# Editing a minibinder against a Sel1 repeat family protein

The target was a Sel1 repeat family protein from Pseudomonadota: MDILELAGYAPLKQLMESAQAGDVNAQYNLGVLYFEGKDAPQDYMEAAKWYGAAADQGDKQAQFNLGLMFYRGIGLPQNYEYAYQLFEQAANQGDERARLGMSAILTEAPPDIAAKIKSISHNQLN

The starting minibinder was: SEAERELRRIEADFEAGRITFDEALRRANEVMRRDAEENGEGSKRLEEGASSPEGMARALRALEQ

Modelled complex:
Amino acid sequence: MDILELAGYAPLKQLMESAQAGDVNAQYNLGVLYFEGKDAPQDYMEAAKWYGAAADQGDKQAQFNLGLMFYRGIGLPQNYEYAYQLFEQAANQGDERARLGMSAILTEAPPDIAAKIKSISHNQLN
Amino acid sequence: SEAERELRRIEADFEAGRITFDEALRRANEVMRRDAEENGEGSKRLEEGASSPEGMARALRALEQ
Repeated sequence: MDILELAGYAPLKQLMESAQAGDVNAQYNLGVLYFEGKDAPQDYMEAAKWYGAAADQGDKQAQFNLGLMFYRGIGLPQNYEYAYQLFEQAANQGDERARLGMSAILTEAPPDIAAKIKSISHNQLN
Repeated sequence: SEAERELRRIEADFEAGRITFDEALRRANEVMRRDAEENGEGSKRLEEGASSPEGMARALRALEQ
């Protein structure tokens, strides 16, 4: 590929470099690109990786999106407990959509998992 | 606020079984987008991704293949 054809890859390469340097907006945007398959090959596992990096930095939108991925089992094994924890973190930061996810999990999860989730929340009411 | 009131109604509709989770999320995404625009909250962020119910539904169908 010659250098003149790299114009289509320049935004992705710059975004990747920024994300690798810890830019939370770049990490979030890479998650979106890999999820949608726009300007990058669609790769749900890679999307979850970048949302995870942003979520680890406390990004509420990434926490919500990664929560949805765990909730549905896209890009990683389905896990109601992880999804609930991520939704709770996002809701605590003001992403009110996350409360829909929390409510859905408590309704849909097997009773033992729902009880475990409620027990964890109860123990934080000291 | 107006957005919080709309979100509570969406949640109530979902909990009552009147709408699905995906429809509730679609409506909530719209409320949040409008609220951000009205408050002048610009974003250097791409939209859609995992928060898109349509995108998530396509992902689930692809995994069933």

All structures and effects of sequence changes were inferred from computational predictions, not measured.

## L7P, E47P, A59I and L60K

This variant combined L7P, E47P, A59I and L60K, and predicted binding was diminished. Proline, a poor helix former, cost binder helix 1 its contact with target Glu96; loop position 47 had no stable partner either way. In helix 3, Ile59 traded target Tyr44 and Ile74 for Phe35, while Lys60 lost the leucine's packing against target Arg72 and Ile74. Both ends of the binder seemed to loosen.

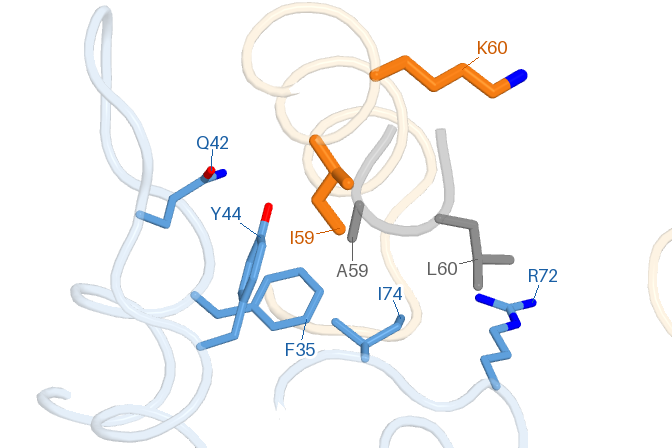
A59I and L60K near target Phe35, Tyr44, Arg72 and Ile74, with old side chains gray, new ones orange and target residues blue. Throughout, dashed lines are the polar contacts of just the one model drawn; the text follows the consensus of the predictions, so the two can differ.

## A28E and E48K

Predicted affinity after A28E and E48K was greatly reduced. Binder Ala28, in helix 2, had grazed target Arg97 and Leu100, and Glu48 in the loop had paired with target Lys38 despite lying near the acidic Glu36. The variant could not be placed reliably. A larger, charged residue at 28 may have fitted poorly beside the target leucine.

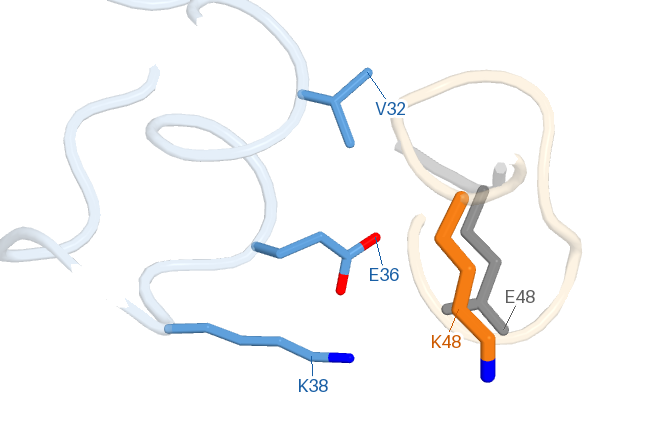
E48K beside target Val32, Glu36 and Lys38.

## K44S and L60R

The K44S and L60R variant was predicted to bind better, and became the template. Binder loop residue 44 kept its hydrogen bond to target Asn29, a backbone contact that needed no lysine. Arg60 still lay against target Arg72, now with like charges close together, but left Ile74. Binder Glu15 gained packing against target Ser103, while binder Leu25 left target Arg97. These contacts did not readily explain the gain.

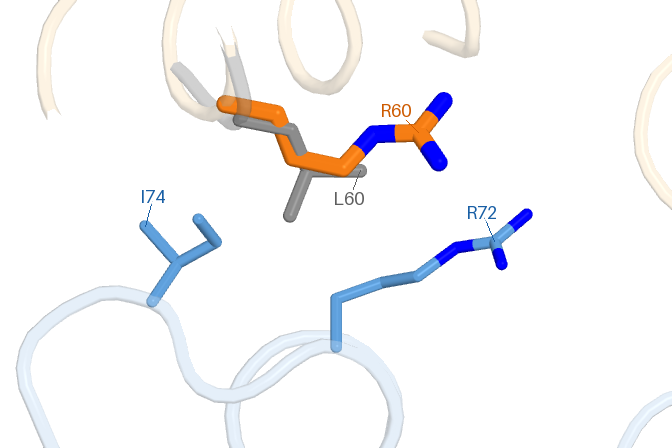
L60R beside target Arg72 and Ile74.

## L46R, E48A, S51Q and A59V

Here L46R, E48A, S51Q and A59V were examined, and modelled binding fell steeply, leaving no dependable structure. In the binder loop, Leu46 had nestled against target Asn29, Val32 and Leu33, Glu48 had sat near target Glu36, and Ser51 had touched target Phe64. Binder Ala59 had met target Tyr44 and Ile74. Putting arginine on the leucine's largely nonpolar patch was one plausible cost.

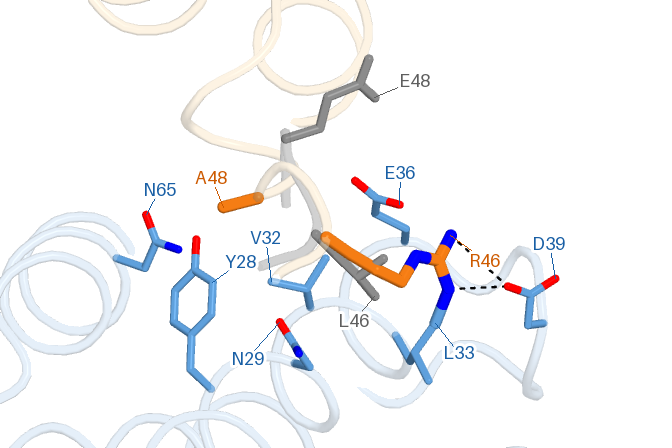
L46R and E48A among target Asn29, Val32, Leu33 and Glu36.

## A50F and M56L

Computed affinity after A50F and M56L was much lower. The ring of binder Phe50 reached target Leu68, but the alanine's backbone hydrogen bond to target Tyr51 disappeared. In helix 3, Met56 had spanned target Phe35, Leu68, Arg72 and Ile74; the shorter, branched leucine kept only Leu68. Binder Arg58 also lost its salt bridge to target Glu36, suggesting that this helix was less well seated.

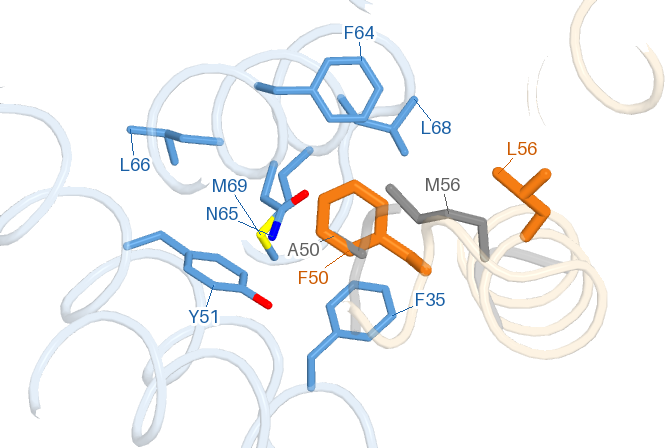
A50F and M56L with target Phe35, Tyr51, Leu68 and Met69.

## D22L and E47L

The D22L and E47L variant was predicted to bind far worse, and its position on the target was uncertain. Binder Asp22, in helix 2, had formed a salt bridge with target Arg72 that leucine could not replace. Since binder Glu47 had only brushed target Val32, losing the aspartate seemed the likelier cause, though the edits were not separated.

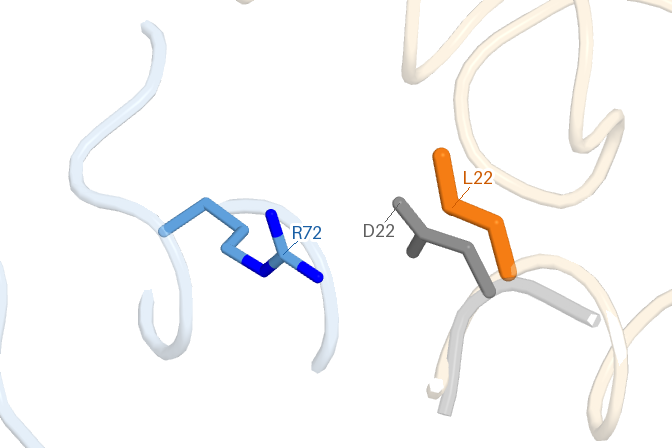
D22L beside target Arg72.

## G49Y and A50F

With G49Y and A50F together, expected binding was sharply diminished, and no convincing complex emerged. Binder Gly49 and Ala50 had brought their backbone close enough to hydrogen-bond with target Glu36 and Tyr51, with the alanine's methyl tucked among target Phe35, Asn65 and Met69. Adjacent aromatic rings probably prevented so close an approach.

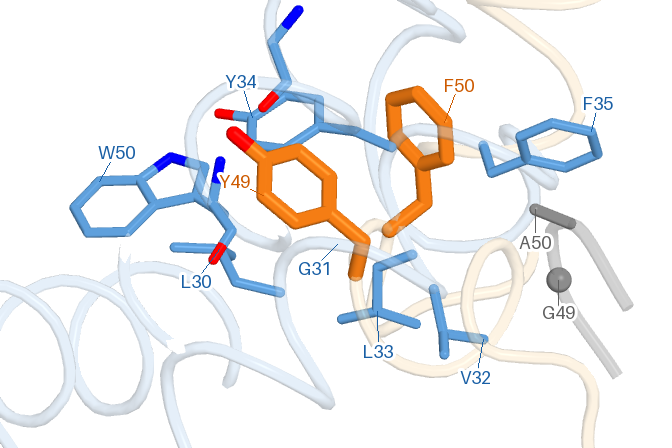
G49Y and A50F, laid onto the template's pose, near target Val32, Leu33, Tyr34 and Phe35.

## E48A, G49V, S51Q and M56L

Predicted affinity after E48A, G49V, S51Q and M56L dropped a long way. Binder Ala48 made only glancing contacts, and Val49 touched target Glu36 without the glycine's backbone hydrogen bond. Gln51 stayed against target Phe64 and added a hydrogen bond to Arg97, but binder Leu56 retained none of the methionine's contacts, and binder Glu15 let go of target Ser103. The losses apparently outweighed the new bond.

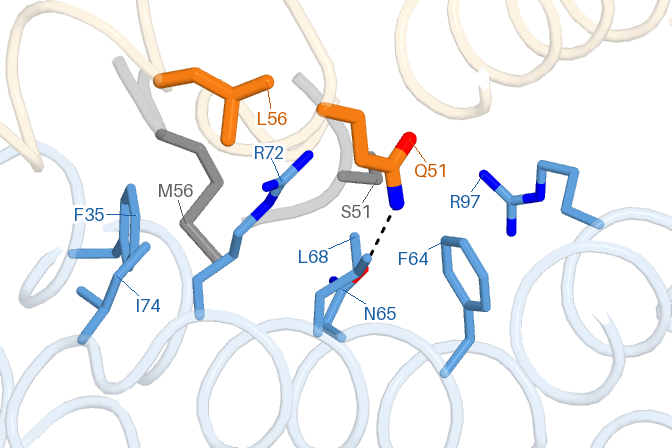
M56L and S51Q with target Phe35, Phe64, Leu68 and Arg97.

## E15Y, R45F, A50F and A59M

The E15Y, R45F, A50F and A59M variant bound far worse in the prediction, with no trustworthy placement. Binder Arg45 had hydrogen-bonded to target Asn25 and Gln61 and paired with Asp59, none of which a phenylalanine side chain could do. The other edits added bulk where binder Glu15 had met target Ser103 and where both alanines had sat against the target, so the blame could not be apportioned.

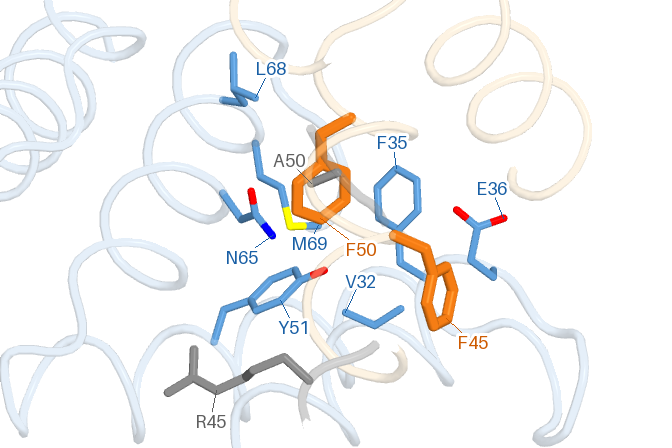
A50F and R45F, laid onto the template's pose, with target Phe35, Glu36, Tyr51 and Met69.

## D22Y and L25N

Next came D22Y and L25N, which greatly weakened computed binding and left the complex ill defined. Binder helix 2 gave up both the charge that had paired with target Arg72 and the leucine that had covered target Phe64 and Leu68. A polar asparagine was presumably a poor match for those hydrophobic side chains.

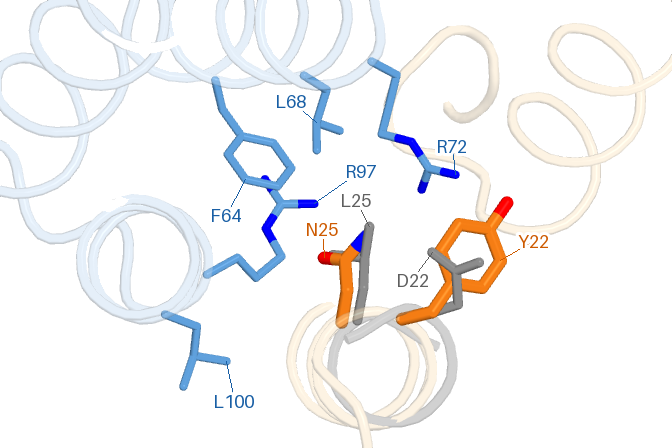
L25N and D22Y near target Phe64, Leu68 and Arg72.

## A50P and M56L

Modelled affinity after A50P and M56L was reduced. Binder Pro50 occupied the alanine's site and reached target Leu68, but lacked the backbone hydrogen bond to target Tyr51. Binder Leu56 kept only target Arg72. The loss was smaller than with A50F and M56L on the same template, so alongside Leu56 proline was better tolerated than phenylalanine, probably because it was more compact.

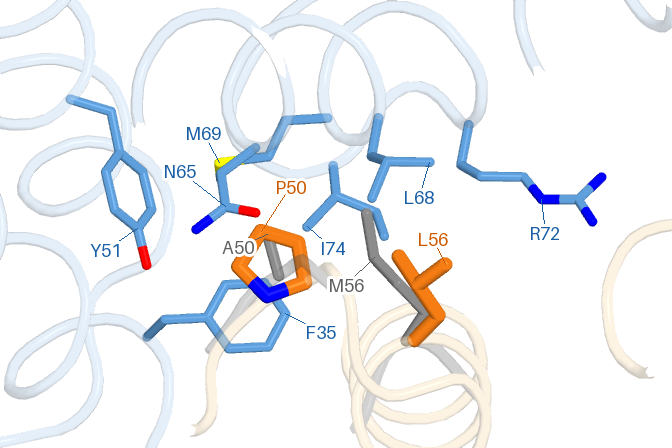
A50P and M56L with target Phe35, Tyr51, Leu68 and Arg72.

## F14M, D22G, L25D and A59G

The F14M, D22G, L25D and A59G variant was expected to bind much worse, and gave no reliable contacts. Binder helix 1 lost the ring that had rested on target Leu100, Ser103 and Ala104. Helix 2 lost its partner for target Arg72 and carried a charge where Leu25 had met nonpolar surface. The glycines may also have destabilized helices 2 and 3.

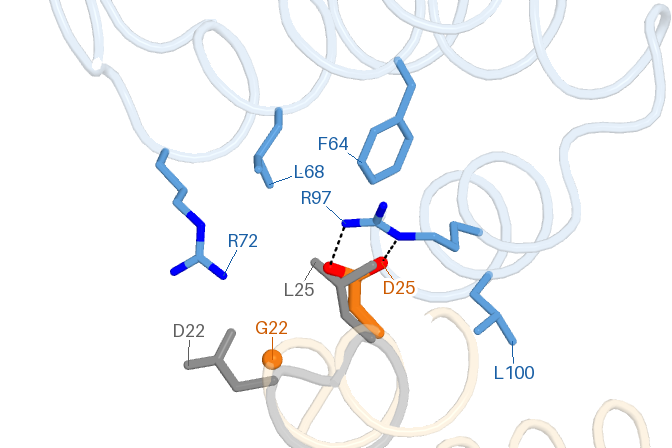
L25D and D22G near target Phe64, Leu68 and Arg72.

## E47V and G49R

Here E47V and G49R were examined, and predicted binding was strongly diminished. Binder Val47 skimmed target Val32, as the glutamate had. Arg49 kept the backbone hydrogen bond to target Glu36 and added a salt bridge, while binder Glu48 gained polar contacts with target Tyr28 and Arg97. However, binder Ala50 lost its hydrogen bond to target Tyr51 and its packing against Met69, suggesting that the loop's seating mattered more than extra charge pairs.

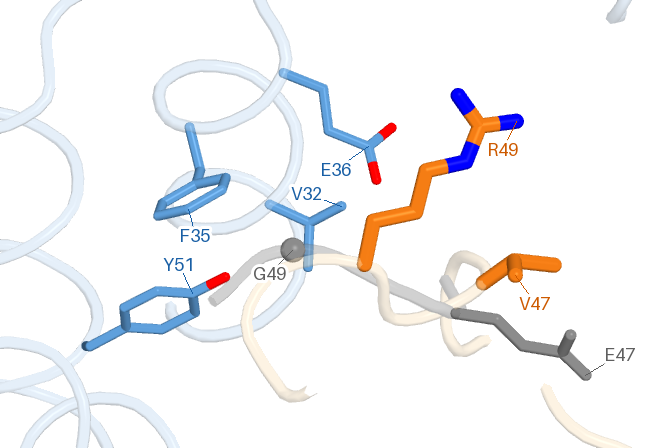
G49R and E47V beside target Val32, Phe35, Glu36 and Tyr51.

## A24I and S51W

Expected affinity after A24I and S51W was far lower, with no credible binding mode. Both edits enlarged small binder residues that already touched the target: Ala24 in helix 2 against target Leu100, and Ser51 in the loop against target Phe64. Crowding at either site could have accounted for the loss.

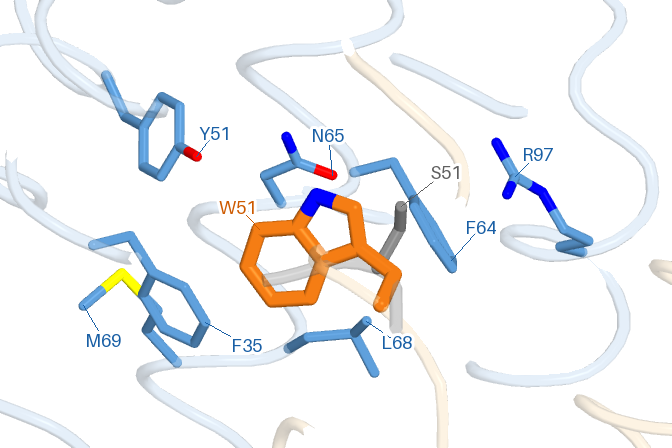
S51W among target Phe64, Asn65, Leu68 and Arg97.

## E11R, F21L, G55A and R60V

The E11R, F21L, G55A and R60V variant was predicted to bind better, and became the template. In binder helix 1, Arg11 kept contact with target Leu100 and formed a salt bridge with Glu96, although it also lay against the like-charged target Arg99. In helix 2, Leu21 held target Tyr71, Leu100 and Ala104 but no longer reached Leu68 or Gly101.

In helix 3, the methyl of Ala55 turned a marginal contact with target Phe35 into packing, and Val60 regained target Ile74 while removing a positive charge beside Arg72. A better hydrophobic fit there may have helped, but no edit was isolated.

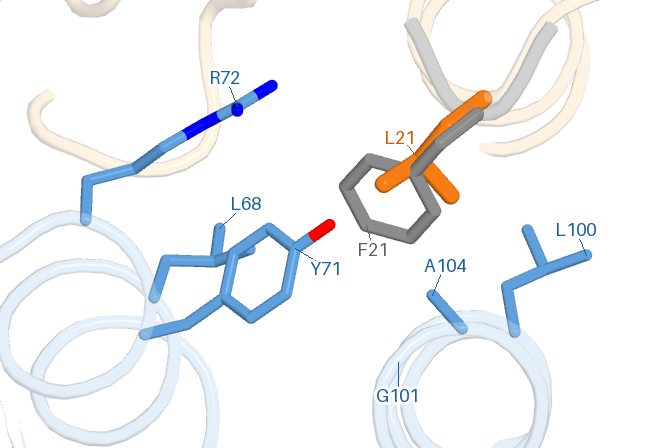
F21L among target Leu68, Tyr71, Leu100 and Ala104.

## E4L and E48G

This variant carried E4L and E48G; predicted binding was enhanced, and both were kept. Binder Glu4, in helix 1, had lacked a stable partner, whereas leucine rested against target Glu96. In the template, binder Glu48 had made a backbone hydrogen bond to target Asn65; glycine lost it and merely grazed target Val32 and Glu36. Added packing, or less negative charge near the target's glutamates, could have explained the gain.

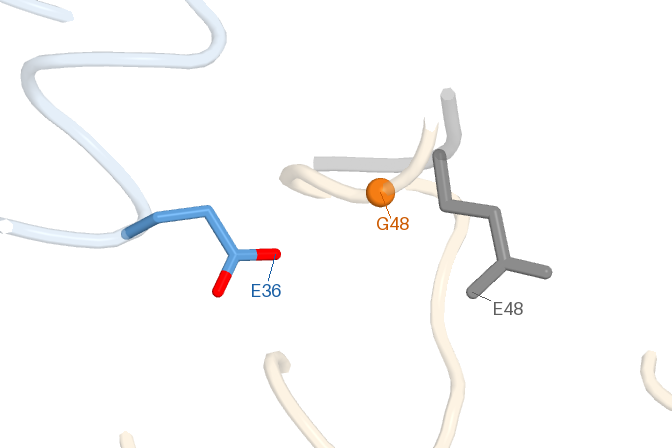
E48G beside target Glu36.

## The design with E4L, E11R, F21L, K44S, E48G, G55A and L60V

This last template was the best overall, with a confidently modelled interface and far better predicted binding than the start: SEALRELRRIRADFEAGRITLDEALRRANEVMRRDAEENGEGSSRLEGGASSPEAMARAVRALEQ

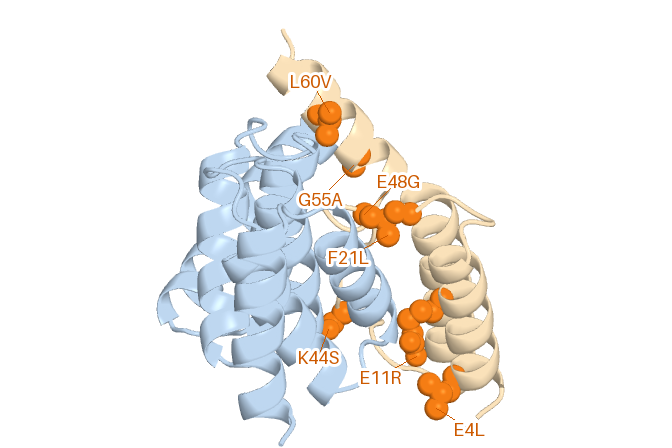
The whole final complex, with the target pale blue, the binder pale orange and side chains that differ from the start as orange spheres.

The predictions favored nonpolar binder residues around target Leu100: Phe14, Leu21, a small Ala24, and Leu25, which also reached target Phe64. In helix 3 they favored a flexible Met56, alanines at 55 and 59, Val60 and Leu63 over the surface around target Phe35 and Ile74. Binder Leu4 and Leu7 covered target Glu96, whose salt bridge with binder Arg11 did not persist.

The favored polar contacts joined binder Glu15, Asp22, Asn29, Arg45 and Arg58 to target Ser103, Arg72, Arg97, Asp59 and Glu36, respectively. The binder loop fared best with a hydrophobic Leu46 and small residues from 48 to 51, its backbone bonded to target Asn29, Glu36 and Tyr51.

Although edits always came in groups, the predictions argued against bulk at binder positions 49 to 51, leucine at 56, polar residues at 25 or 46, and removing Asp22 or Arg45.